Biochemist: The site on this DUF86 domain-containing protein is largely helical, with hydrophobic side chains scattered among charged and polar ones. How does a nanobody cover the greasy parts without stranding a charge or a hydrogen-bonding group?

Target sequence: MLTDQERIDHMIEVIDHLLEITAGMTVDVYISSIEKQYAVKYALIMLGEDAASISDAVKNQFPNVPWRSIRGMRNMIAHDYIKTDDEIVFQTAVTDIAPLRERLIAVKNAI

Starting nanobody: QVQLVESGGGLVQAGGSLRLSCAASGRDRVLKGVGWFRQAPGKEREIVGAIEYVPREIYYADSVRGRVTISRDYAQNTVYLQMNSLKPEDTAVYYCAAVTSLQPGPVYVESVYDYWGQGTQVTVSS

Predicted complex (target, then binder):
């Protein structure tokens, strides 16, 4: 059973990998590469698993983190993988993940 | 940037039905959620209902629950508000609103939404 601190550390690690994977990536590259698609989707699933497992105490202390939406992304990818919304996945990876990292650093430093 | 265009408003008799449409277009047309709001003359704008894509959820305000249905045409990037059993107090300008980023706040809160349509008038006569 991982602690909240171990979960937050893991989320930041996954985000750092995700930022490396998507650095400079265009949507055309993403759509044409099954390898990139699988890597990005799996990274987002791992973030969602961690977000679901963080204690309510931490979530309530940091309501500016979109805990519910991070978990919702995992559920969308895992539940609807046959009819994947690749534009939402790509947009999330390239626009929402960097701000999330900064918010999780604040969580890490406070707990 | 996202542009939203509402359509389907008009005059209807009490007890009648209308279907409003919100068509999204523009450069950042990948939406994470759409909300329907309304504003009656002299009143504050209020939530009618909302559909989230991440997580996949639908919300309805208590004042309209059981009388409205939100649905999505994914291929047309359009969200619909079906309104039934309309009452004179449903008379208002109806707005659709959209968000493109993951949000910590709930979709029934106005400040969540970055993009707004121009509104469409619904008038319910008694």
């Amino acid at each position: 059973m991982l602690t909240d601190q171990e979960r937050i550390d893991h989320m930041i690690e996954v985000i750092d990998h995700l930022l490396e994977i998507t650095a400079g990536m265009t949507v055309d590259v993403y759509i044409s590469s099954i390898e990139k698609q699988y890597a990005v989707k799996y990274a987002l699933i791992m973030l969602g698993e961690d977000a679901a497992s963080i204690s309510d105490a931490v979530k309530n202390q940091f309501p500016n983190v979109p805990w519910r939406s991070i978990r919702g992304m995992r559920n969308m990818i895992a539940h609807d993988y046959i009819k994947t919304d690749d534009e939402i996945v790509f947009q999330t990876a390239v626009t929402d993940i960097a701000p999330l990292r900064e918010r999780l650093i604040a969580v890490k430093n406070a707990i | 940037q996202v542009q939203l265009v509402e359509s389907g408003g008009g005059l209807v008799q009490a007890g009648g039905s209308l279907r409003l449409s919100c068509a999204a277009s523009g450069r950042d047309r990948v939406l994470k959620g759409v909300g329907w709001f309304r504003q009656a003359p002299g009143k504050e704008r209020e939530i009618v209902g909302a559909i989230e894509y991440v997580p996949r959820e639908i919300y309805y305000a208590d004042s309209v629950r059981g009388r409205v249905t939100i649905s999505r045409d994914y291929a047309q990037n359009t969200v619909y508000l079906q309104m039934n059993s309309l009452k004179p107090e449903d008379t208002a300008v109806y707005y659709c609103a959209a968000v493109t980023s993951l949000q910590p706040g709930p979709v029934y809160v106005e400040s969540v939404y970055d993009y707004w349509g121009q509104g469409t008038q619904v008038t319910v006569s008694s």

Structural biologist: Every structure and binding effect here is a model prediction, so experiments might disagree. Numbering runs sequentially along each chain, without an antibody scheme. Each candidate is compared with the parent sequence, meaning the best design so far.

Biochemist: Making the mutations P55V and S101H together would impair recognition of the target. True?

Structural biologist: Not true; predicted recognition improves, and both enter the parent sequence. In CDR2, Val55 lies against target Arg68 as proline did. In CDR3, serine only grazed target Asp96, while histidine also brushes Thr95. The binder loses Glu52's salt bridge to Arg68 and Thr100's backbone hydrogen bond to target Gln91, so the contacts hardly explain the gain, and neither mutation can claim it alone.

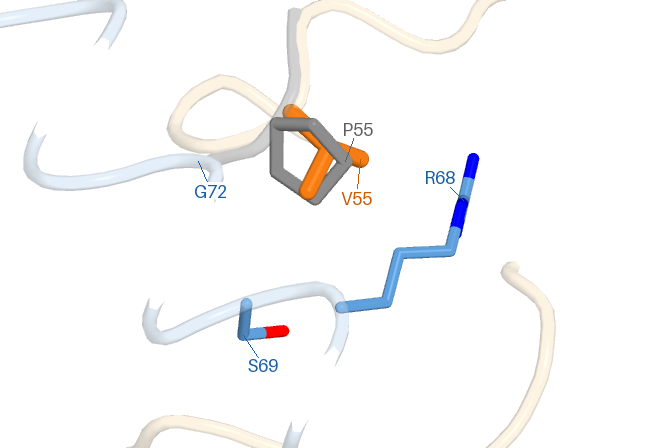
P55V beside target Arg68, Ser69 and Gly72, with the old side chain gray, the new one orange and target residues blue. Throughout, dashed lines are the polar contacts of just the one model drawn; the text follows the consensus of the predictions, so the two can differ.

Biochemist: Suppose L102Y goes into CDR3. What happens to binding?

Structural biologist: Predicted binding decreases, so leucine stays. It nestles among target Pro66, Ser69, Met73, Thr92 and Asp96, with a backbone hydrogen bond to Asp96. Tyrosine keeps all that and reaches Ile70, but binder Val30 and Lys32 lose target Gln91, and binder Pro104 loses target Asn64. The larger ring may fit only by shifting its neighbors.

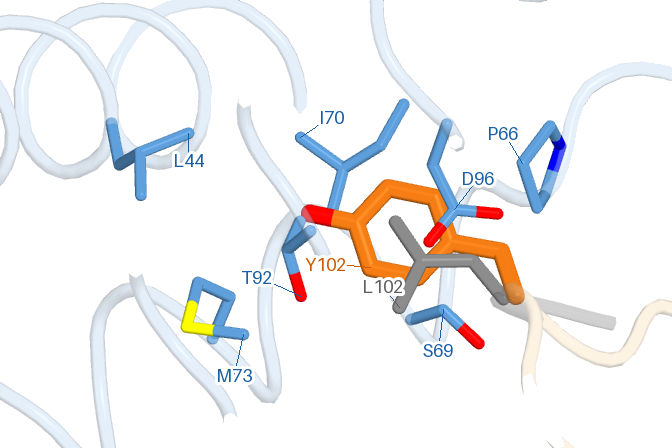
L102Y among target Pro66, Ser69, Ile70, Met73, Thr92 and Asp96.

Biochemist: Does H101G reduce how well the binder holds on?

Structural biologist: Yes, the modelled hold is reduced, and histidine remains. Glycine gives up the light contact with target Thr95, and neighboring Leu102 loses its backbone hydrogen bond to target Asp96. Glycine's flexibility probably loosens this stretch of CDR3.

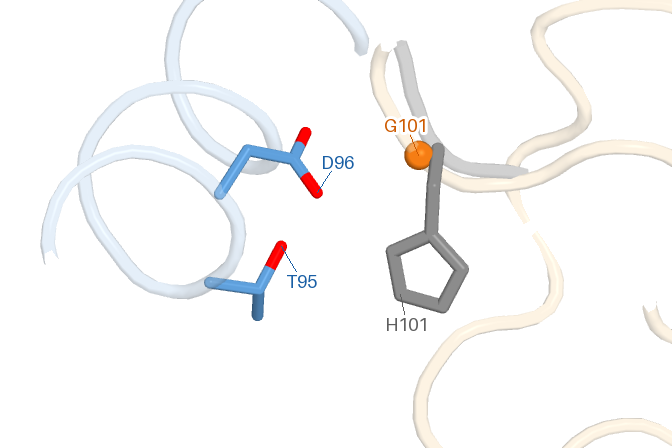
H101G near target Thr95 and Asp96.

Biochemist: Does L102V push affinity up or down?

Structural biologist: Sharply down in the prediction, and the candidate is dropped. It has no reliable bound arrangement from which to read contacts. Valine is shorter and branches next to the backbone, so it may not reach the hollow that leucine fills.

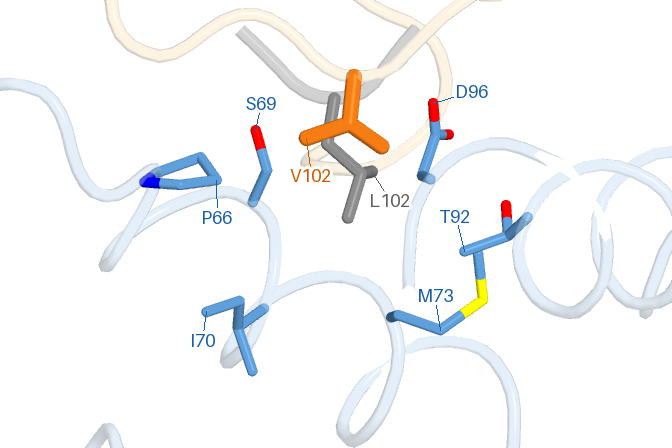
L102V with target Pro66, Ser69, Met73, Thr92 and their neighbors.

Biochemist: Gain, loss or no change from L31D with L102I?

Structural biologist: A large predicted loss, with no trustworthy docking, so neither is kept. Leu31 in CDR1 only skims target Ile88, and aspartate would put a charge near that hydrocarbon. Isoleucine has leucine's size but valine's early branch. Either mutation could be responsible.

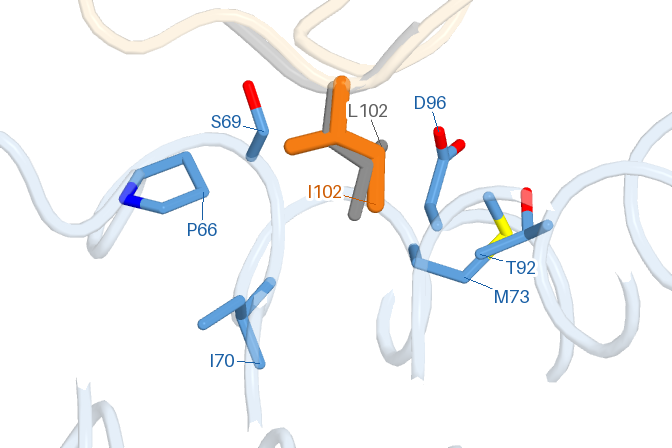
L102I with target Pro66, Ser69, Met73, Thr92 and their neighbors.

Biochemist: P104V would impair recognition. True?

Structural biologist: Not true; computed recognition improves, and Val104 joins the parent sequence. Both residues rest on Asn64 and Pro66 in a target loop, so no new contact accounts for it. Opening the proline ring may let CDR3 settle more comfortably while keeping a small hydrophobic side chain there.

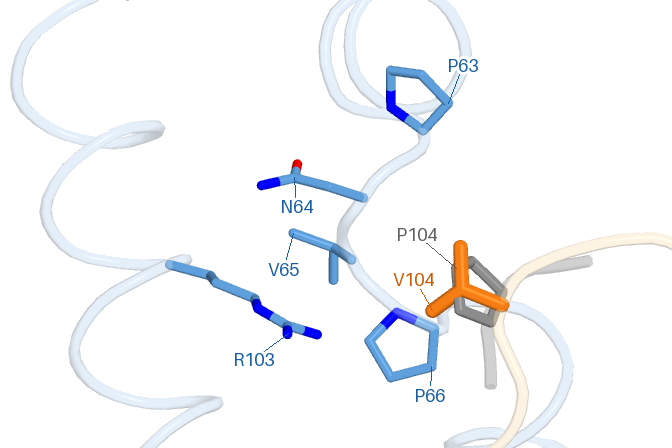
P104V beside target Pro63, Asn64, Val65, Pro66 and Arg103.

Biochemist: What happens to binding with Y53E and Q103R?

Structural biologist: It is predicted to decrease, and both are discarded. Tyr53 in CDR2 brushes target Ile88, whereas glutamate finds no lasting partner. Binder Gln103 makes a backbone hydrogen bond to target Ser69, but arginine only grazes Ser69 and Pro66. Binder Leu102 also slips off target Met73. Neither new charge gains a salt bridge, though I cannot divide the blame.

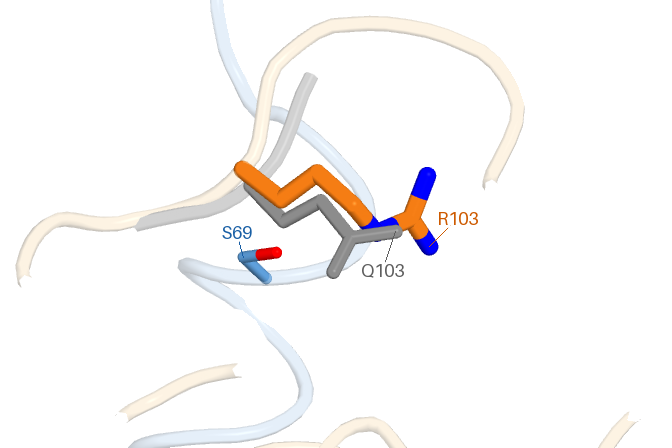
Q103R beside target Ser69.

Biochemist: Do V54L and V104M together weaken the hold?

Structural biologist: Yes, the predicted hold is greatly reduced, so both valines stay. Val54 in CDR2 sits on target Ser69, Gly72 and Met73, where glycine's missing side chain allows a close approach. Leucine might crowd that spot, or methionine might sit badly on the target's Asn64 and Pro66. With no dependable placement for the candidate, both remain guesses.

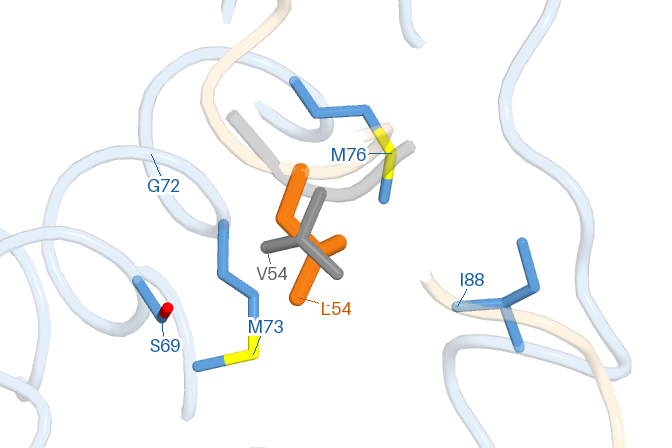
V54L with target Ser69, Gly72, Met73, Met76 and Ile88.

Biochemist: Which way does L102T move affinity?

Structural biologist: Far down, by prediction, and leucine is retained. No convincing complex emerges. Threonine shares valine's short, branched shape and brings a hydroxyl toward target Pro66 and Met73, so it probably replaces little of leucine's hydrophobic packing.

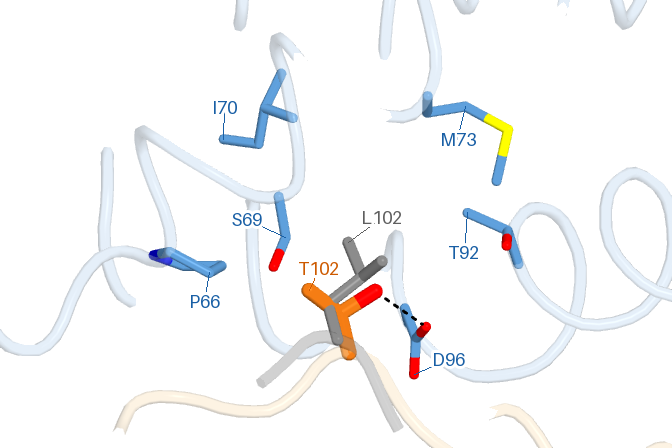
L102T with target Pro66, Ser69, Met73, Thr92 and their neighbors.

Biochemist: Gain, loss or no change from V54D?

Structural biologist: A large computed loss, again with no credible binding position, and valine stays. Pressing a carboxylate against target Gly72 and Met73 would strip away its water without supplying a countercharge, which plausibly explains the result.

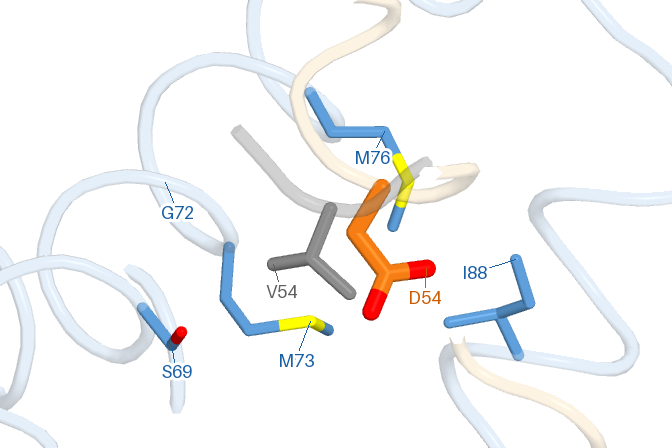
V54D laid onto the earlier design's pose, with target Ser69, Gly72, Met73, Met76 and Ile88.

Biochemist: K32Y, in CDR1, would impair recognition. True?

Structural biologist: Not true; recognition is predicted to improve, and Tyr32 is carried forward. Lysine formed a salt bridge with target Asp96. Tyrosine instead lies against target Ile88 and Gln91, and hydrogen-bonds to Thr92 and the backbone of Ile88 and Thr92. Binder Tyr53 now rests on Ile88 and binder Thr100 regains its bond to Gln91, although Leu102 leaves target Met73. A ring with a hydroxyl seems to suit this mixed surface better than a flexible charge.

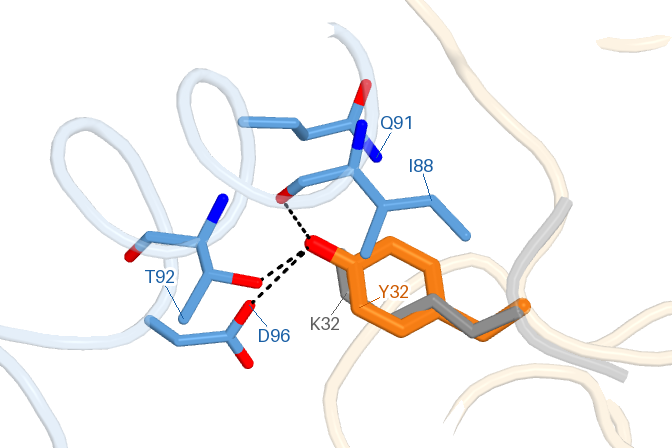
K32Y with target Ile88, Gln91, Thr92 and Asp96.

Biochemist: Suppose V107P goes into CDR3. What happens to binding?

Structural biologist: Modelled binding increases, and Pro107 enters the parent sequence. Neither residue makes lasting contact with the target, so the effect is presumably indirect, perhaps through stiffening the loop. Elsewhere, binder Glu52 recovers its salt bridge to target Arg68 and Val54 reaches target Ile88, while binder Arg56 leaves target Asp80.

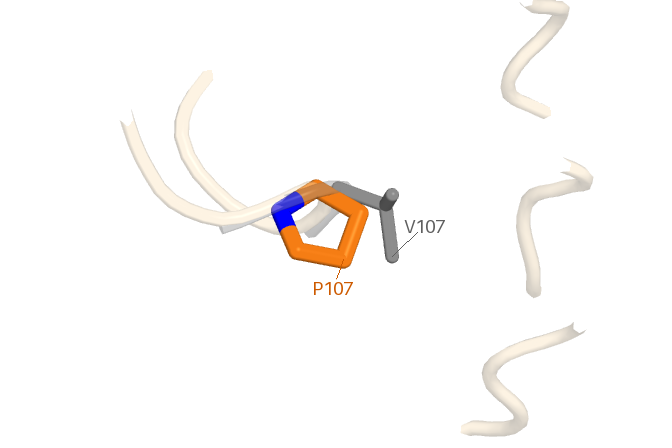
V107P, with no target residue close enough to be drawn.

Biochemist: Does the reversion Y32K reduce the hold?

Structural biologist: Yes, the expected hold is reduced, so tyrosine remains. Lysine restores the salt bridge to target Asp96, but tyrosine was by now hydrogen-bonding to that residue anyway. The ring's packing on target Ile88 and Gln91 disappears, as do binder Thr100's bond to Gln91 and Arg56's to the target's Lys83 backbone. The ion pair apparently cannot repay that.

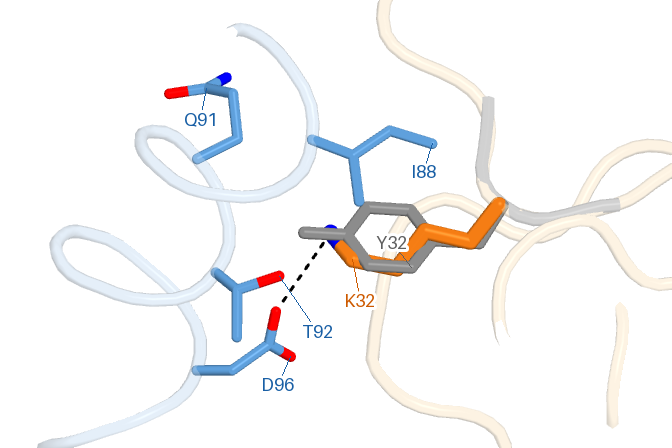
Y32K with target Ile88, Gln91, Thr92 and Asp96.

Biochemist: Does V104P send affinity up or down?

Structural biologist: Down in the prediction, and valine is kept. Target Asn64 and Pro66 remain covered, while the binder's framework Arg72 loses its salt bridge to target Asp85. The local contacts still offer no explanation, but the preference for valine holds in both directions.

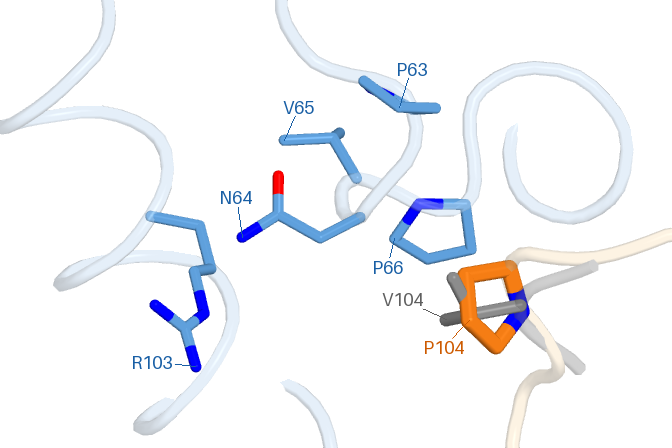
V104P beside target Pro63, Asn64, Val65, Pro66 and Arg103.

Biochemist: Gain, loss or no change from V55P?

Structural biologist: A predicted loss, so Val55 stays. Proline still lies against target Arg68 and even adds Gly72, so I suspect backbone restraint rather than packing. This isolates a benefit of valine in the present parent sequence, but leaves open what S101H contributed earlier.

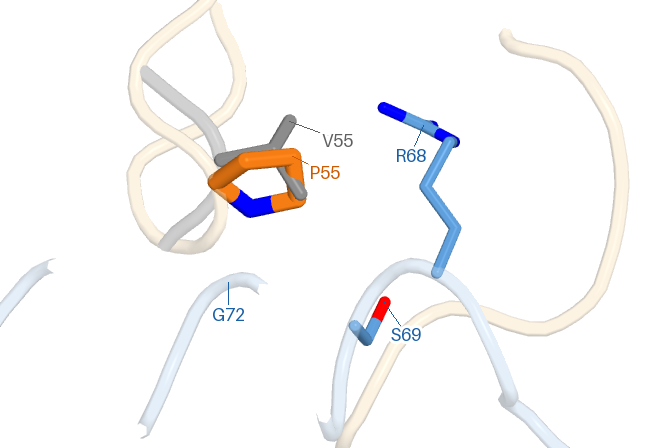
V55P beside target Arg68, Ser69 and Gly72.

Biochemist: L102Q would impair recognition. True?

Structural biologist: True, predicted recognition is severely impaired, and the candidate is set aside. Glutamine keeps leucine's contacts with target Pro66, Ser69 and Asp96 and adds Thr92, while binder Gln103 loses its backbone hydrogen bond to Ser69. Glutamine has the reach, but burying its polar amide is probably costly.

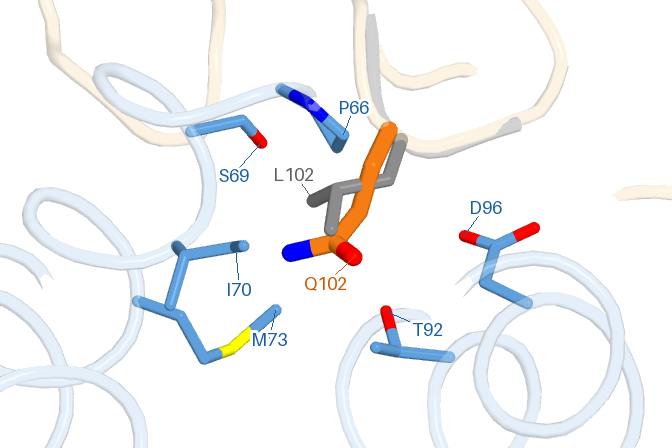
L102Q with target Pro66, Ser69, Thr92, Asp96 and their neighbors.

Biochemist: What happens to binding if V55D accompanies V104P?

Structural biologist: Predicted binding decreases steeply, and neither is adopted. Asp55 trades packing on target Arg68 for a salt bridge, and Pro104 keeps valine's partners. Binder Arg56 loses the target's Lys83 backbone, and binder Arg72 loses target Asp85. V104P alone costs less, so aspartate seems to add harm, perhaps because binder Glu52 and Glu57 already pair with Arg68 and another acid crowds them.

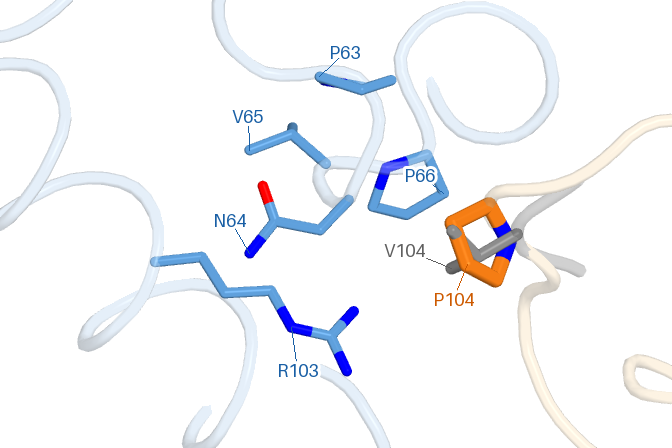
V104P, from the double mutant, beside target Pro63, Asn64, Val65, Pro66 and Arg103.

Biochemist: Which design comes out best overall?

Structural biologist: The one carrying K32Y, P55V, S101H, P104V and V107P. It is predicted to bind far better than the starting nanobody, and its modelled interface is well defined.

Its sequence is: QVQLVESGGGLVQAGGSLRLSCAASGRDRVLYGVGWFRQAPGKEREIVGAIEYVVREIYYADSVRGRVTISRDYAQNTVYLQMNSLKPEDTAVYYCAAVTHLQVGPPYVESVYDYWGQGTQVTVSS

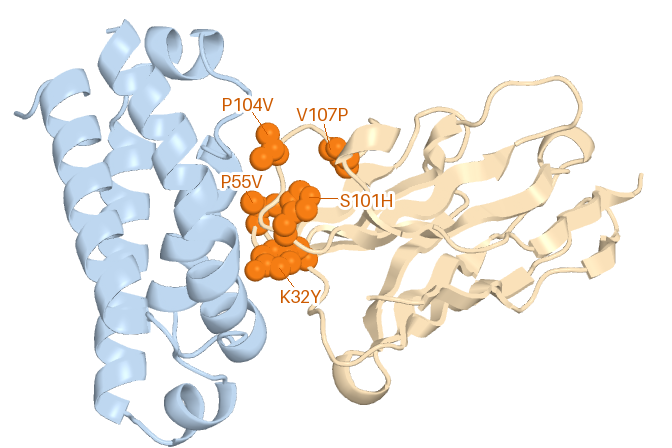
The whole final complex, with the target pale blue, the binder pale orange and side chains that differ from the start as orange spheres.

Biochemist: So what does this target want from a binder?

Structural biologist: The predictions favor well-fitted hydrophobic side chains supported by polar contacts. Binder position 102 wants leucine against target Pro66, Ser69 and Asp96; the shorter, aromatic and polar replacements all fare worse. Position 54 suits valine over target Gly72, Met73 and Ile88. Position 32 favors tyrosine, which combines packing and hydrogen bonding around target Ile88, Gln91, Thr92 and Asp96. Valine beats proline at 55 and 104, histidine beats glycine at 101, and proline helps at 107, away from the target.

Around these, binder Glu52 and Glu57 pair with target Arg68, and framework Arg72 and Tyr74 meet target Asp85, though no candidate tests those positions. The predictions argue against acids at binder positions 54 and 55, and against trusting an extra contact or salt bridge when it comes at the expense of a good hydrophobic fit.